# Side-chain swaps in a minibinder against a pyrophosphokinase

Target, 2-amino-4-hydroxy-6-hydroxymethyldihydropteridine pyrophosphokinase from a Paracoccaceae bacterium: MAASKKPRMKKKANQLNTCCVAFGSNIISRYGNPLQTVCHAMKEIQTSQFKLTSMSSLYETVAYPKSSGPNFINGCALFKTDWDASEALSHLQEIENRIGRKRNKRWEPRAIDLDLIFFEDLVYPSKKVVKNWMMLTREQQLKEWPTDMILPHPRVQDRAFVLIPIQEIDLKWRHPILKKTAKEMLENINPSFLKEIKKI

Starting binder, 85 residues: GRRRRRRRFEEMMEEGLEEFEEFQEFMLEIIEALEEIAEENGDDEEFTEEVSKILMKLWRLYVKYHREMKKKMKKVRKKLERRLR

This is the structural model for those sequences.
Amino acid sequence: MAASKKPRMKKKANQLNTCCVAFGSNIISRYGNPLQTVCHAMKEIQTSQFKLTSMSSLYETVAYPKSSGPNFINGCALFKTDWDASEALSHLQEIENRIGRKRNKRWEPRAIDLDLIFFEDLVYPSKKVVKNWMMLTREQQLKEWPTDMILPHPRVQDRAFVLIPIQEIDLKWRHPILKKTAKEMLENINPSFLKEIKKI
Amino acid sequence: GRRRRRRRFEEMMEEGLEEFEEFQEFMLEIIEALEEIAEENGDDEEFTEEVSKILMKLWRLYVKYHREMKKKMKKVRKKLERRLR
Repeated sequence: MAASKKPRMKKKANQLNTCCVAFGSNIISRYGNPLQTVCHAMKEIQTSQFKLTSMSSLYETVAYPKSSGPNFINGCALFKTDWDASEALSHLQEIENRIGRKRNKRWEPRAIDLDLIFFEDLVYPSKKVVKNWMMLTREQQLKEWPTDMILPHPRVQDRAFVLIPIQEIDLKWRHPILKKTAKEMLENINPSFLKEIKKI
Repeated sequence: GRRRRRRRFEEMMEEGLEEFEEFQEFMLEIIEALEEIAEENGDDEEFTEEVSKILMKLWRLYVKYHREMKKKMKKVRKKLERRLR
């Protein structure tokens, strides 16, 4: 079990925190095909304390490396909550585990991915640590990944299948370290990857 | 006058958001119902395809409705801000 510090968020008296969750599925779950699985996940994520405020369109994307699996259904959604980032992440992880965990072993790998992309403008645990994770080389990325919460998600600037949905629903969000919008980050991504993402 | 119109406008905006939230809840209830029906009909490929079509239509409807609502609200806010300057 990864230990995490609760991030301290500065809150206004009557405001809720906004966070962004990216989702993806490309295999069958006990709830059905990837589309059914994503719809189920959205139903489970939304509660009175973790309220859905916006969903992107769905996108079909090619799995990488090529031939590594079926196409994904991807998207993202915005939520408002009075929880802190650690509580939000735990909520998503519990749902991810419930959907992906089966009594038989056929449900490996994970049937749903739920990623906390950003939580307000929080940089956690620190700018230095997050930058270090963002700057890993490809070889390092294959061998290392964080065991603790890292915000914003350290790969978001490189993931068109996350940035395209974010661009659709939040034109004004800026990465708190890069100071770039999703559109600006997309401009740095190889166009060949963009061609393999289709709104559905 | 101006203060009363601003308060009335804010009330109308809140009513619109509440209607959208009710639509969200309704959509989630439909998803739940479709899950129950799918569970009862197991491995029927034709049925699964129909469920998927319905889910896609619901998702597209949500996105379209929400986008149009946000456009209207943004347009009205800009118009109000110009008049109050």

Two binder helices lay against a site formed mainly by a target helix (Leu35 to Lys43) and a strand and loop (Lys51 to Leu58). All structures and binding effects here were computed, not measured. Each design was made from, and compared with, the best so far, called the parent.

## 1. Glu21Asp and Trp59Met

Glu21, in helix 1, grazed target Lys51. Trp59, in helix 2, contacted target Phe23, Val38, Cys39, Met42, Met55 and Leu58 and hydrogen-bonded to the Ser56 backbone. Carrying both swaps, the binder was predicted to bind far worse, and no reliable complex emerged. Methionine probably could not replace the broad indole ring or its hydrogen bond.

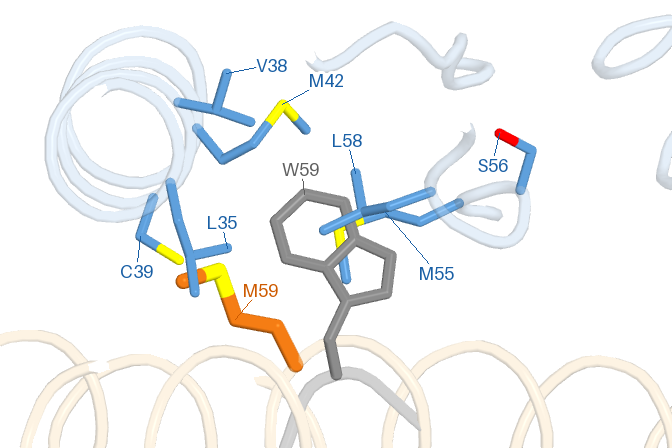
Trp59Met overlaid on the parent's pose near target Met42 and Met55 (old side chain gray, new orange, target blue). Throughout, dashed lines are the polar contacts of just the one model drawn; the description keeps to bonds found in a majority of the models.

## 2. Glu25Pro and Tyr62Glu

Glu25 hydrogen-bonded to target Gln46, and Tyr62 rested on target Met55. Following these swaps, predicted binding was sharply reduced, leaving the pose uncertain. Proline may have disrupted helix 1, or glutamate placed a charge against a nonpolar surface.

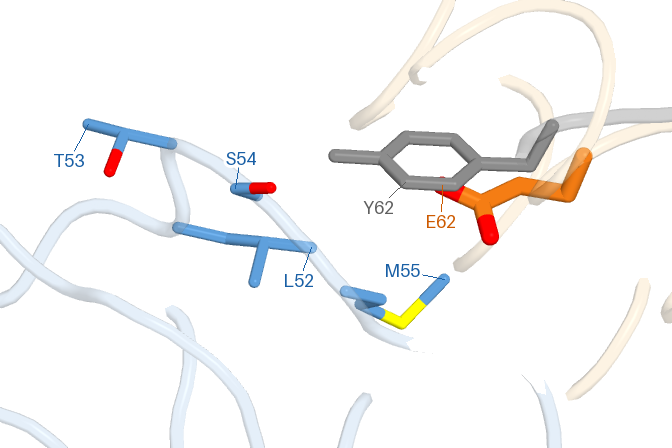
Tyr62Glu overlaid on the parent's pose beside target Leu52 and Met55.

## 3. Glu21Ser and Tyr62Phe

Glu21 lay at the edge of target Lys51, and Tyr62 against target Met55. When these swaps were introduced, modelled binding weakened. Ser21 made no lasting contact, while Phe62 reached target Leu52 as well as Met55. The contacts did not clearly explain the decline.

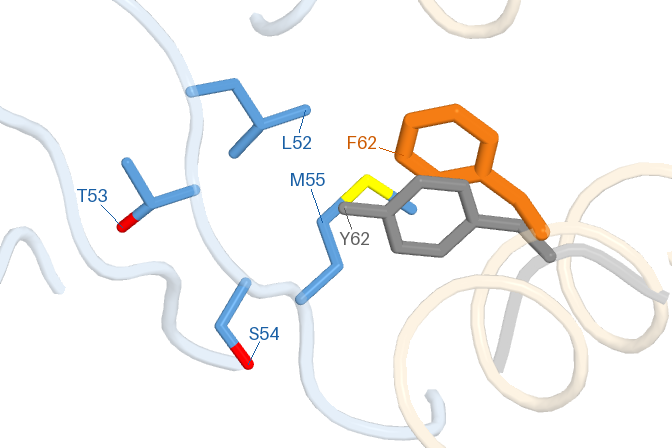
Tyr62Phe beside target Leu52 and Met55.

## 4. Glu21Asp and Leu55Pro

Glu21 brushed target Lys51, while Leu55 sat against target Leu35, Gln36 and Cys39. Predicted affinity worsened greatly, and the binder could not be placed reliably. Proline, lacking a backbone NH, likely distorted helix 2 where it met the target helix.

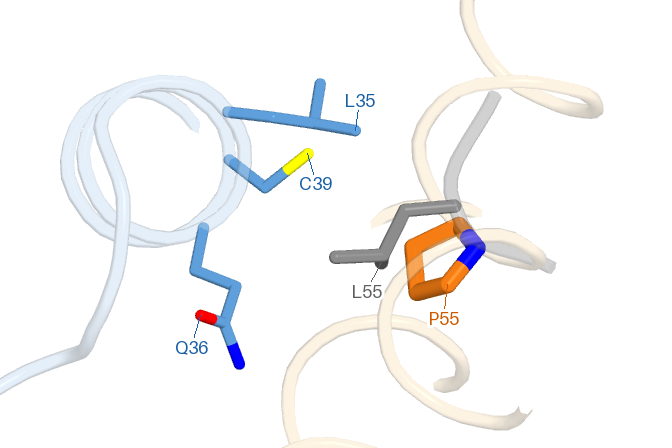
Leu55Pro overlaid on the parent's pose near target Leu35, Gln36 and Cys39.

## 5. Gln24Met and Lys70Gly

Gln24 touched target Leu52 and hydrogen-bonded to its backbone; Lys70 skimmed target Ser54 and Ile169. The variant was predicted to associate far less readily, with no dependable pose. Methionine could not donate that hydrogen bond, and glycine may have loosened helix 2.

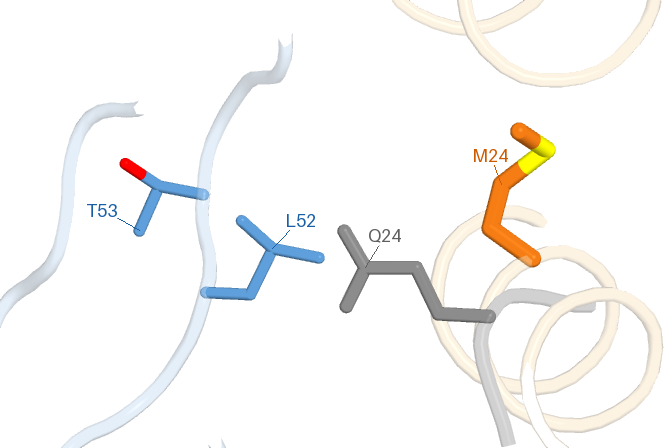
Gln24Met overlaid on the parent's pose beside target Leu52 and Thr53.

## 6. Leu28Val and Tyr62Trp

Leu28 contacted target Lys43 and Gln46, and Tyr62 only target Met55. With these swaps, computed affinity rose, and this design became the parent. Val28 kept only Lys43, but Trp62 spanned target Met42, Leu52 and Met55. Binder Val63 and His66 also gained contacts, while Gln24 eased away from Leu52. The larger ring plausibly covered more nonpolar surface, although neither swap was tested alone.

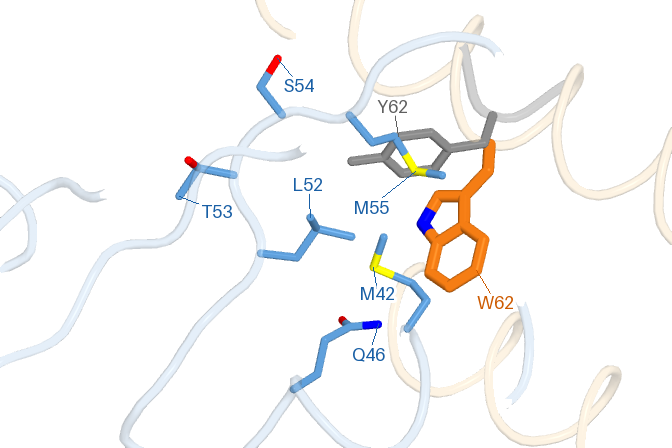
Tyr62Trp among target Met42, Leu52 and Met55.

## 7. Glu32Asp and Leu55Met

Glu32 formed a salt bridge with target Lys43, and Leu55 contacted target Leu35, Gln36 and Cys39. Carrying both swaps, the binder was predicted to bind like the parent, which was retained. Asp32 kept the bridge, and Met55 of the binder kept Gln36 and Cys39 but not Leu35. Preserving charge and nonpolar character apparently sufficed.

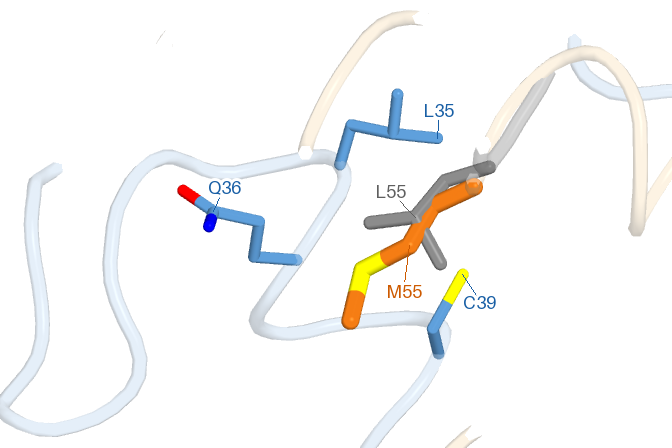
Leu55Met near target Leu35, Gln36 and Cys39.

## 8. Glu32Lys and Trp62Leu

Glu32 paired with target Lys43, and Trp62 covered target Met42, Leu52 and Met55. Following these swaps, predicted binding was reduced. Lys32 lost the salt bridge, and Leu62 reached only Met55. The charge reversal, the smaller nonpolar footprint or both could have been responsible.

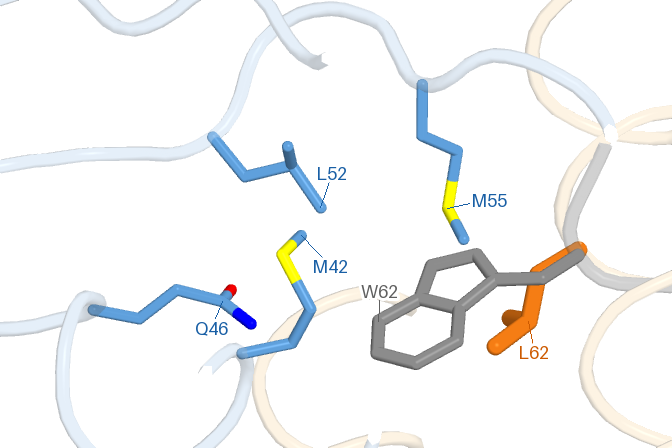
Trp62Leu near target Met42, Leu52 and Met55.

## 9. Val28Thr and Ile31Leu

Val28 leaned on target Lys43, and Ile31 on target Cys39. When both were replaced, modelled binding was essentially unchanged, and the parent stood. Each new residue kept its partner, probably because it was similar in size to the old one.

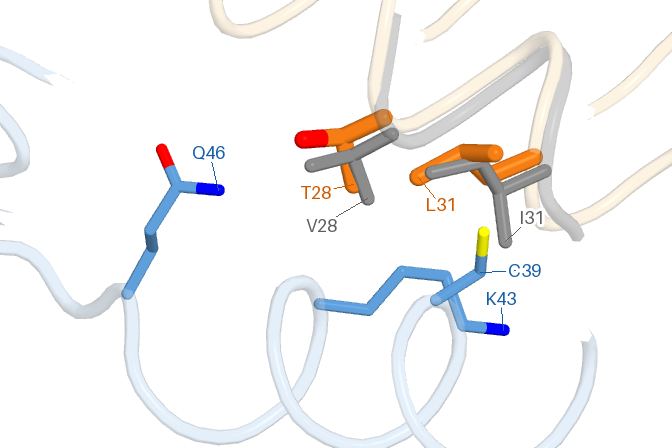
Val28Thr and Ile31Leu beside target Lys43 and Cys39.

## 10. Phe20Ile and Glu21Gly

In this parent, Phe20 contacted target Thr53, and Glu21 formed a salt bridge with target Lys51. Predicted affinity was maintained, and the swaps were not kept. Ile20 merely grazed target Leu52, and Gly21 had no regular partner, suggesting that this rim contributed little.

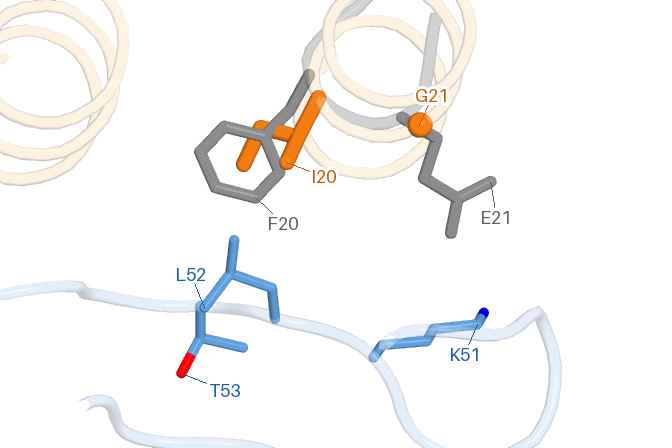
Phe20Ile and Glu21Gly near target Lys51, Leu52 and Thr53.

## 11. Arg8Glu and Gln24Asn

Arg8 had no persistent target contact, and Gln24 now only brushed target Gln46 and Leu52. The variant was predicted to associate more readily and became the parent. Asn24 hydrogen-bonded to the Leu52 backbone, so the shorter amide seemed to suit the gap. Glu8 made no steady contact, but might have helped by offsetting the binder's arginine-rich N-terminus.

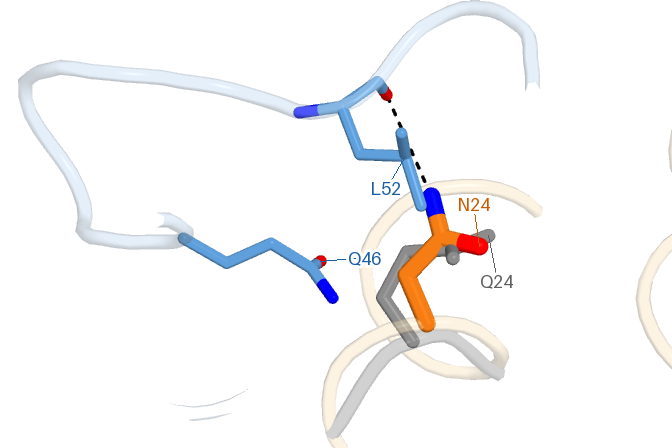
Gln24Asn beside target Gln46 and Leu52.

## 12. Glu32Asp and His66Leu

Glu32 now hardly reached target Lys43, while His66 lay on target Leu52, Ser54 and Met55. With these swaps, computed affinity stayed where it was, as did the parent. Asp32 formed a salt bridge with Lys43, and Leu66 kept the histidine's partners and added target Thr53. These gains, and new contacts near the binder's N-terminus, apparently added little.

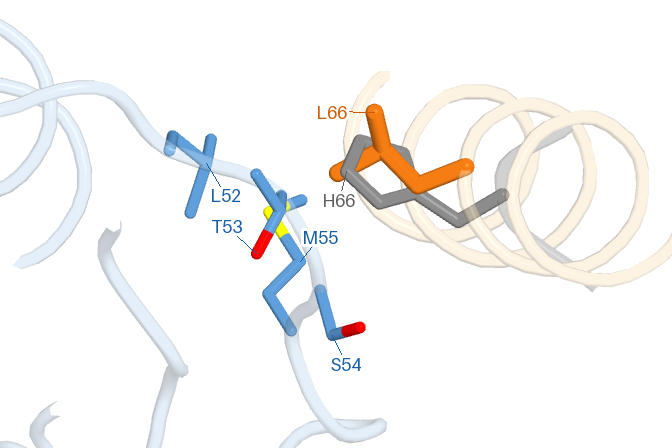
His66Leu along target Leu52 to Met55.

## 13. Met56Leu and His66Leu

Met56 contacted target Leu35, Leu58 and Ile200, and His66 the target strand. Carrying both swaps, the binder was predicted to bind like the unchanged parent. Leu56 kept only Ile200, while Leu66 retained all its partners. The lost contacts may have been minor, or offset by new ones from binder Asn24 and Glu32.

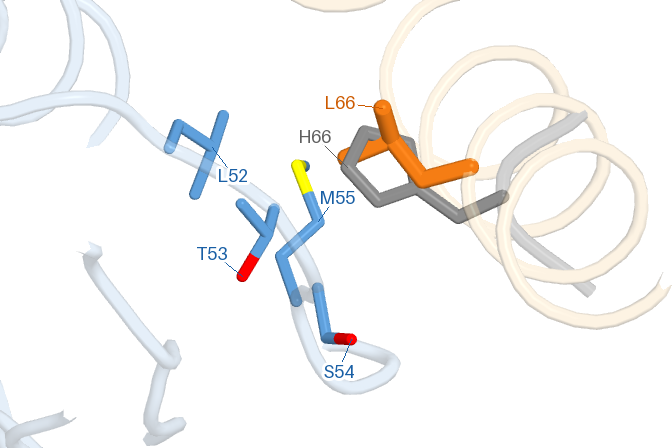
His66Leu against target Leu52, Ser54 and Met55.

## 14. His66Leu and Arg67Glu

His66 rested on the target strand, and Arg67 formed a salt bridge with target Glu168. Following these swaps, predicted binding was unaltered, and the parent remained. Leu66 kept target Leu52 and Ser54, while Glu67 found no steady partner. The bridge seemed dispensable, perhaps because water competes for such charges.

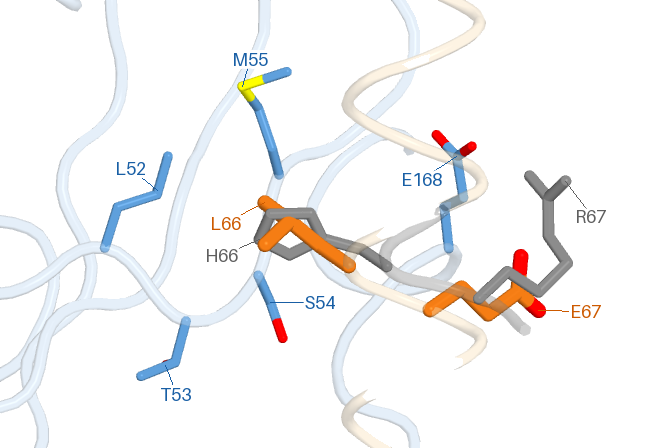
His66Leu and Arg67Glu with target Leu52 to Met55 and Glu168.

## 15. Glu32Ile and Glu35Trp

Glu32 skimmed target Lys43. Glu35 formed a salt bridge with that lysine, and also touched and hydrogen-bonded to target His40. When these swaps were introduced, modelled binding weakened severely, and no trustworthy pose remained. Two nonpolar residues, one very bulky, probably suited this polar patch poorly.

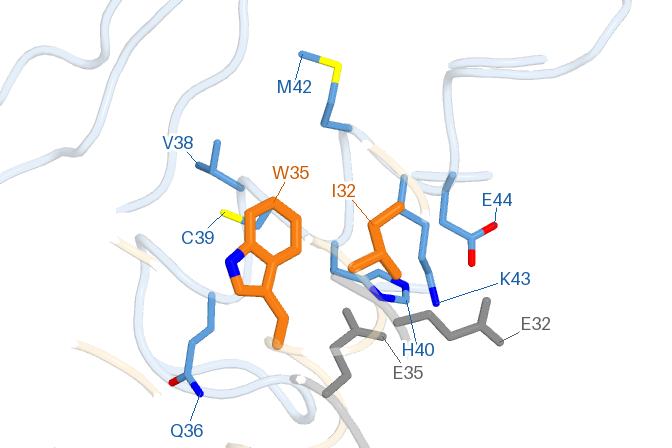
Glu35Trp and Glu32Ile overlaid on the parent's pose near target His40 and Lys43.

## 16. His66Leu and Arg77Asp

His66 contacted target Leu52, Ser54 and Met55, while Arg77 had no regular partner. Predicted affinity was maintained, and the parent was kept. Leu66 traded Met55 for target Thr53, and Asp77 likewise lacked a partner. Position 66 again appeared not to need an imidazole.

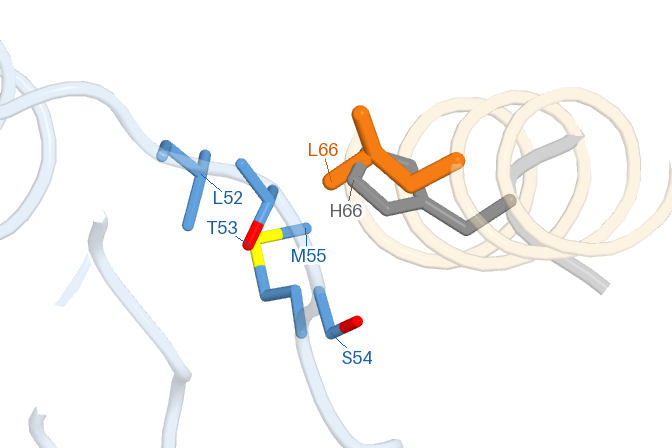
His66Leu beside target Leu52, Thr53 and Ser54.

## 17. Glu21Asp and Asn24Phe

Glu21 paired with target Lys51, and Asn24 hydrogen-bonded to the backbone of target Leu52. The variant was predicted to associate much less readily. Asp21 preserved the salt bridge, whereas Phe24 touched target Gln46 and Leu52 without a hydrogen bond. Binder Phe20, Trp62 and His66 each lost a contact, suggesting that the ring pushed its neighbors away.

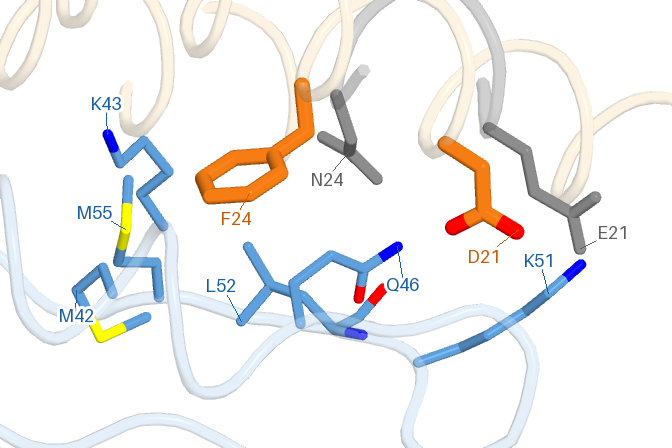
Asn24Phe and Glu21Asp near target Gln46, Lys51 and Leu52.

## 18. Ile31Gln and Trp59His

Ile31 lay against target Cys39, and Trp59 filled the adjoining nonpolar pocket. With these swaps, computed affinity fell steeply, and the pose became unreliable. Histidine probably underfilled the pocket, while glutamine added polarity at its edge.

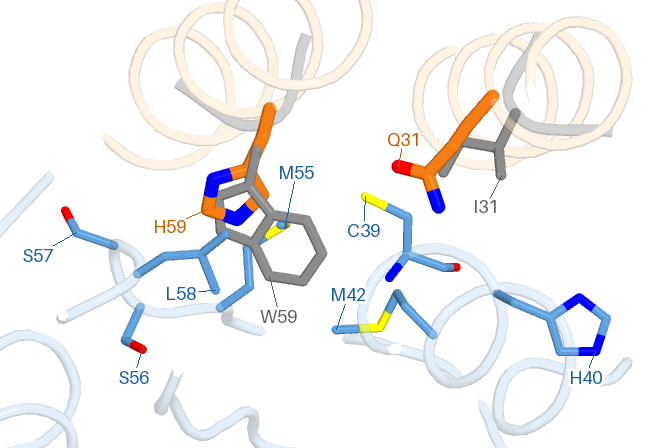
Trp59His and Ile31Gln overlaid on the parent's pose near target Cys39, Met42 and Met55.

## What the predictions favored

The best design overall was design 11, which carried Arg8Glu, Gln24Asn, Leu28Val and Tyr62Trp. It had a confidently modelled interface and was predicted to bind better than the starting binder.

Its sequence: GRRRRRREFEEMMEEGLEEFEEFNEFMVEIIEALEEIAEENGDDEEFTEEVSKILMKLWRLWVKYHREMKKKMKKVRKKLERRLR

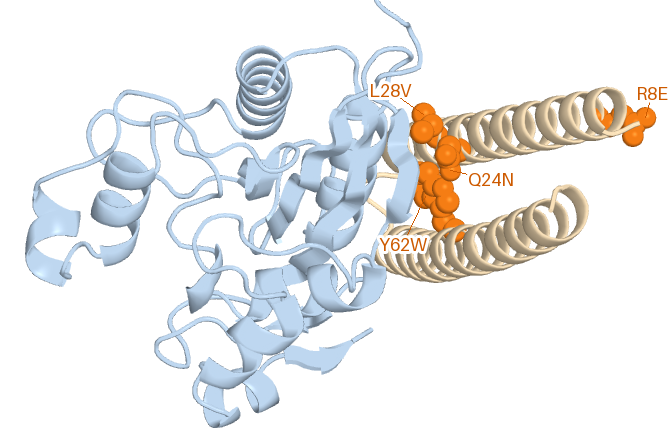
The final complex, with the target pale blue, the binder pale orange and side chains differing from the start as orange spheres.

Because swaps came in pairs, preferences at single positions remained inferences. The predictions favored tryptophan at binder position 59, in the pocket around target Met42, Met55 and Leu58, and another at 62, extending to target Leu52. Leucine or methionine at 55 and isoleucine or leucine at 31 suited the surface around target Cys39. Around this core, they favored a short amide at 24 for the target Leu52 backbone, and glutamate at 35 for target His40 and Lys43, with an acid nearby at 32.

Binder positions 20, 21, 28, 56, 66, 67 and 77 accepted at least one substitute with little predicted change. Designs fared worse with smaller or charged replacements for the core aromatics, nonpolar residues at 24 or at 32 and 35 together, or proline within either helix.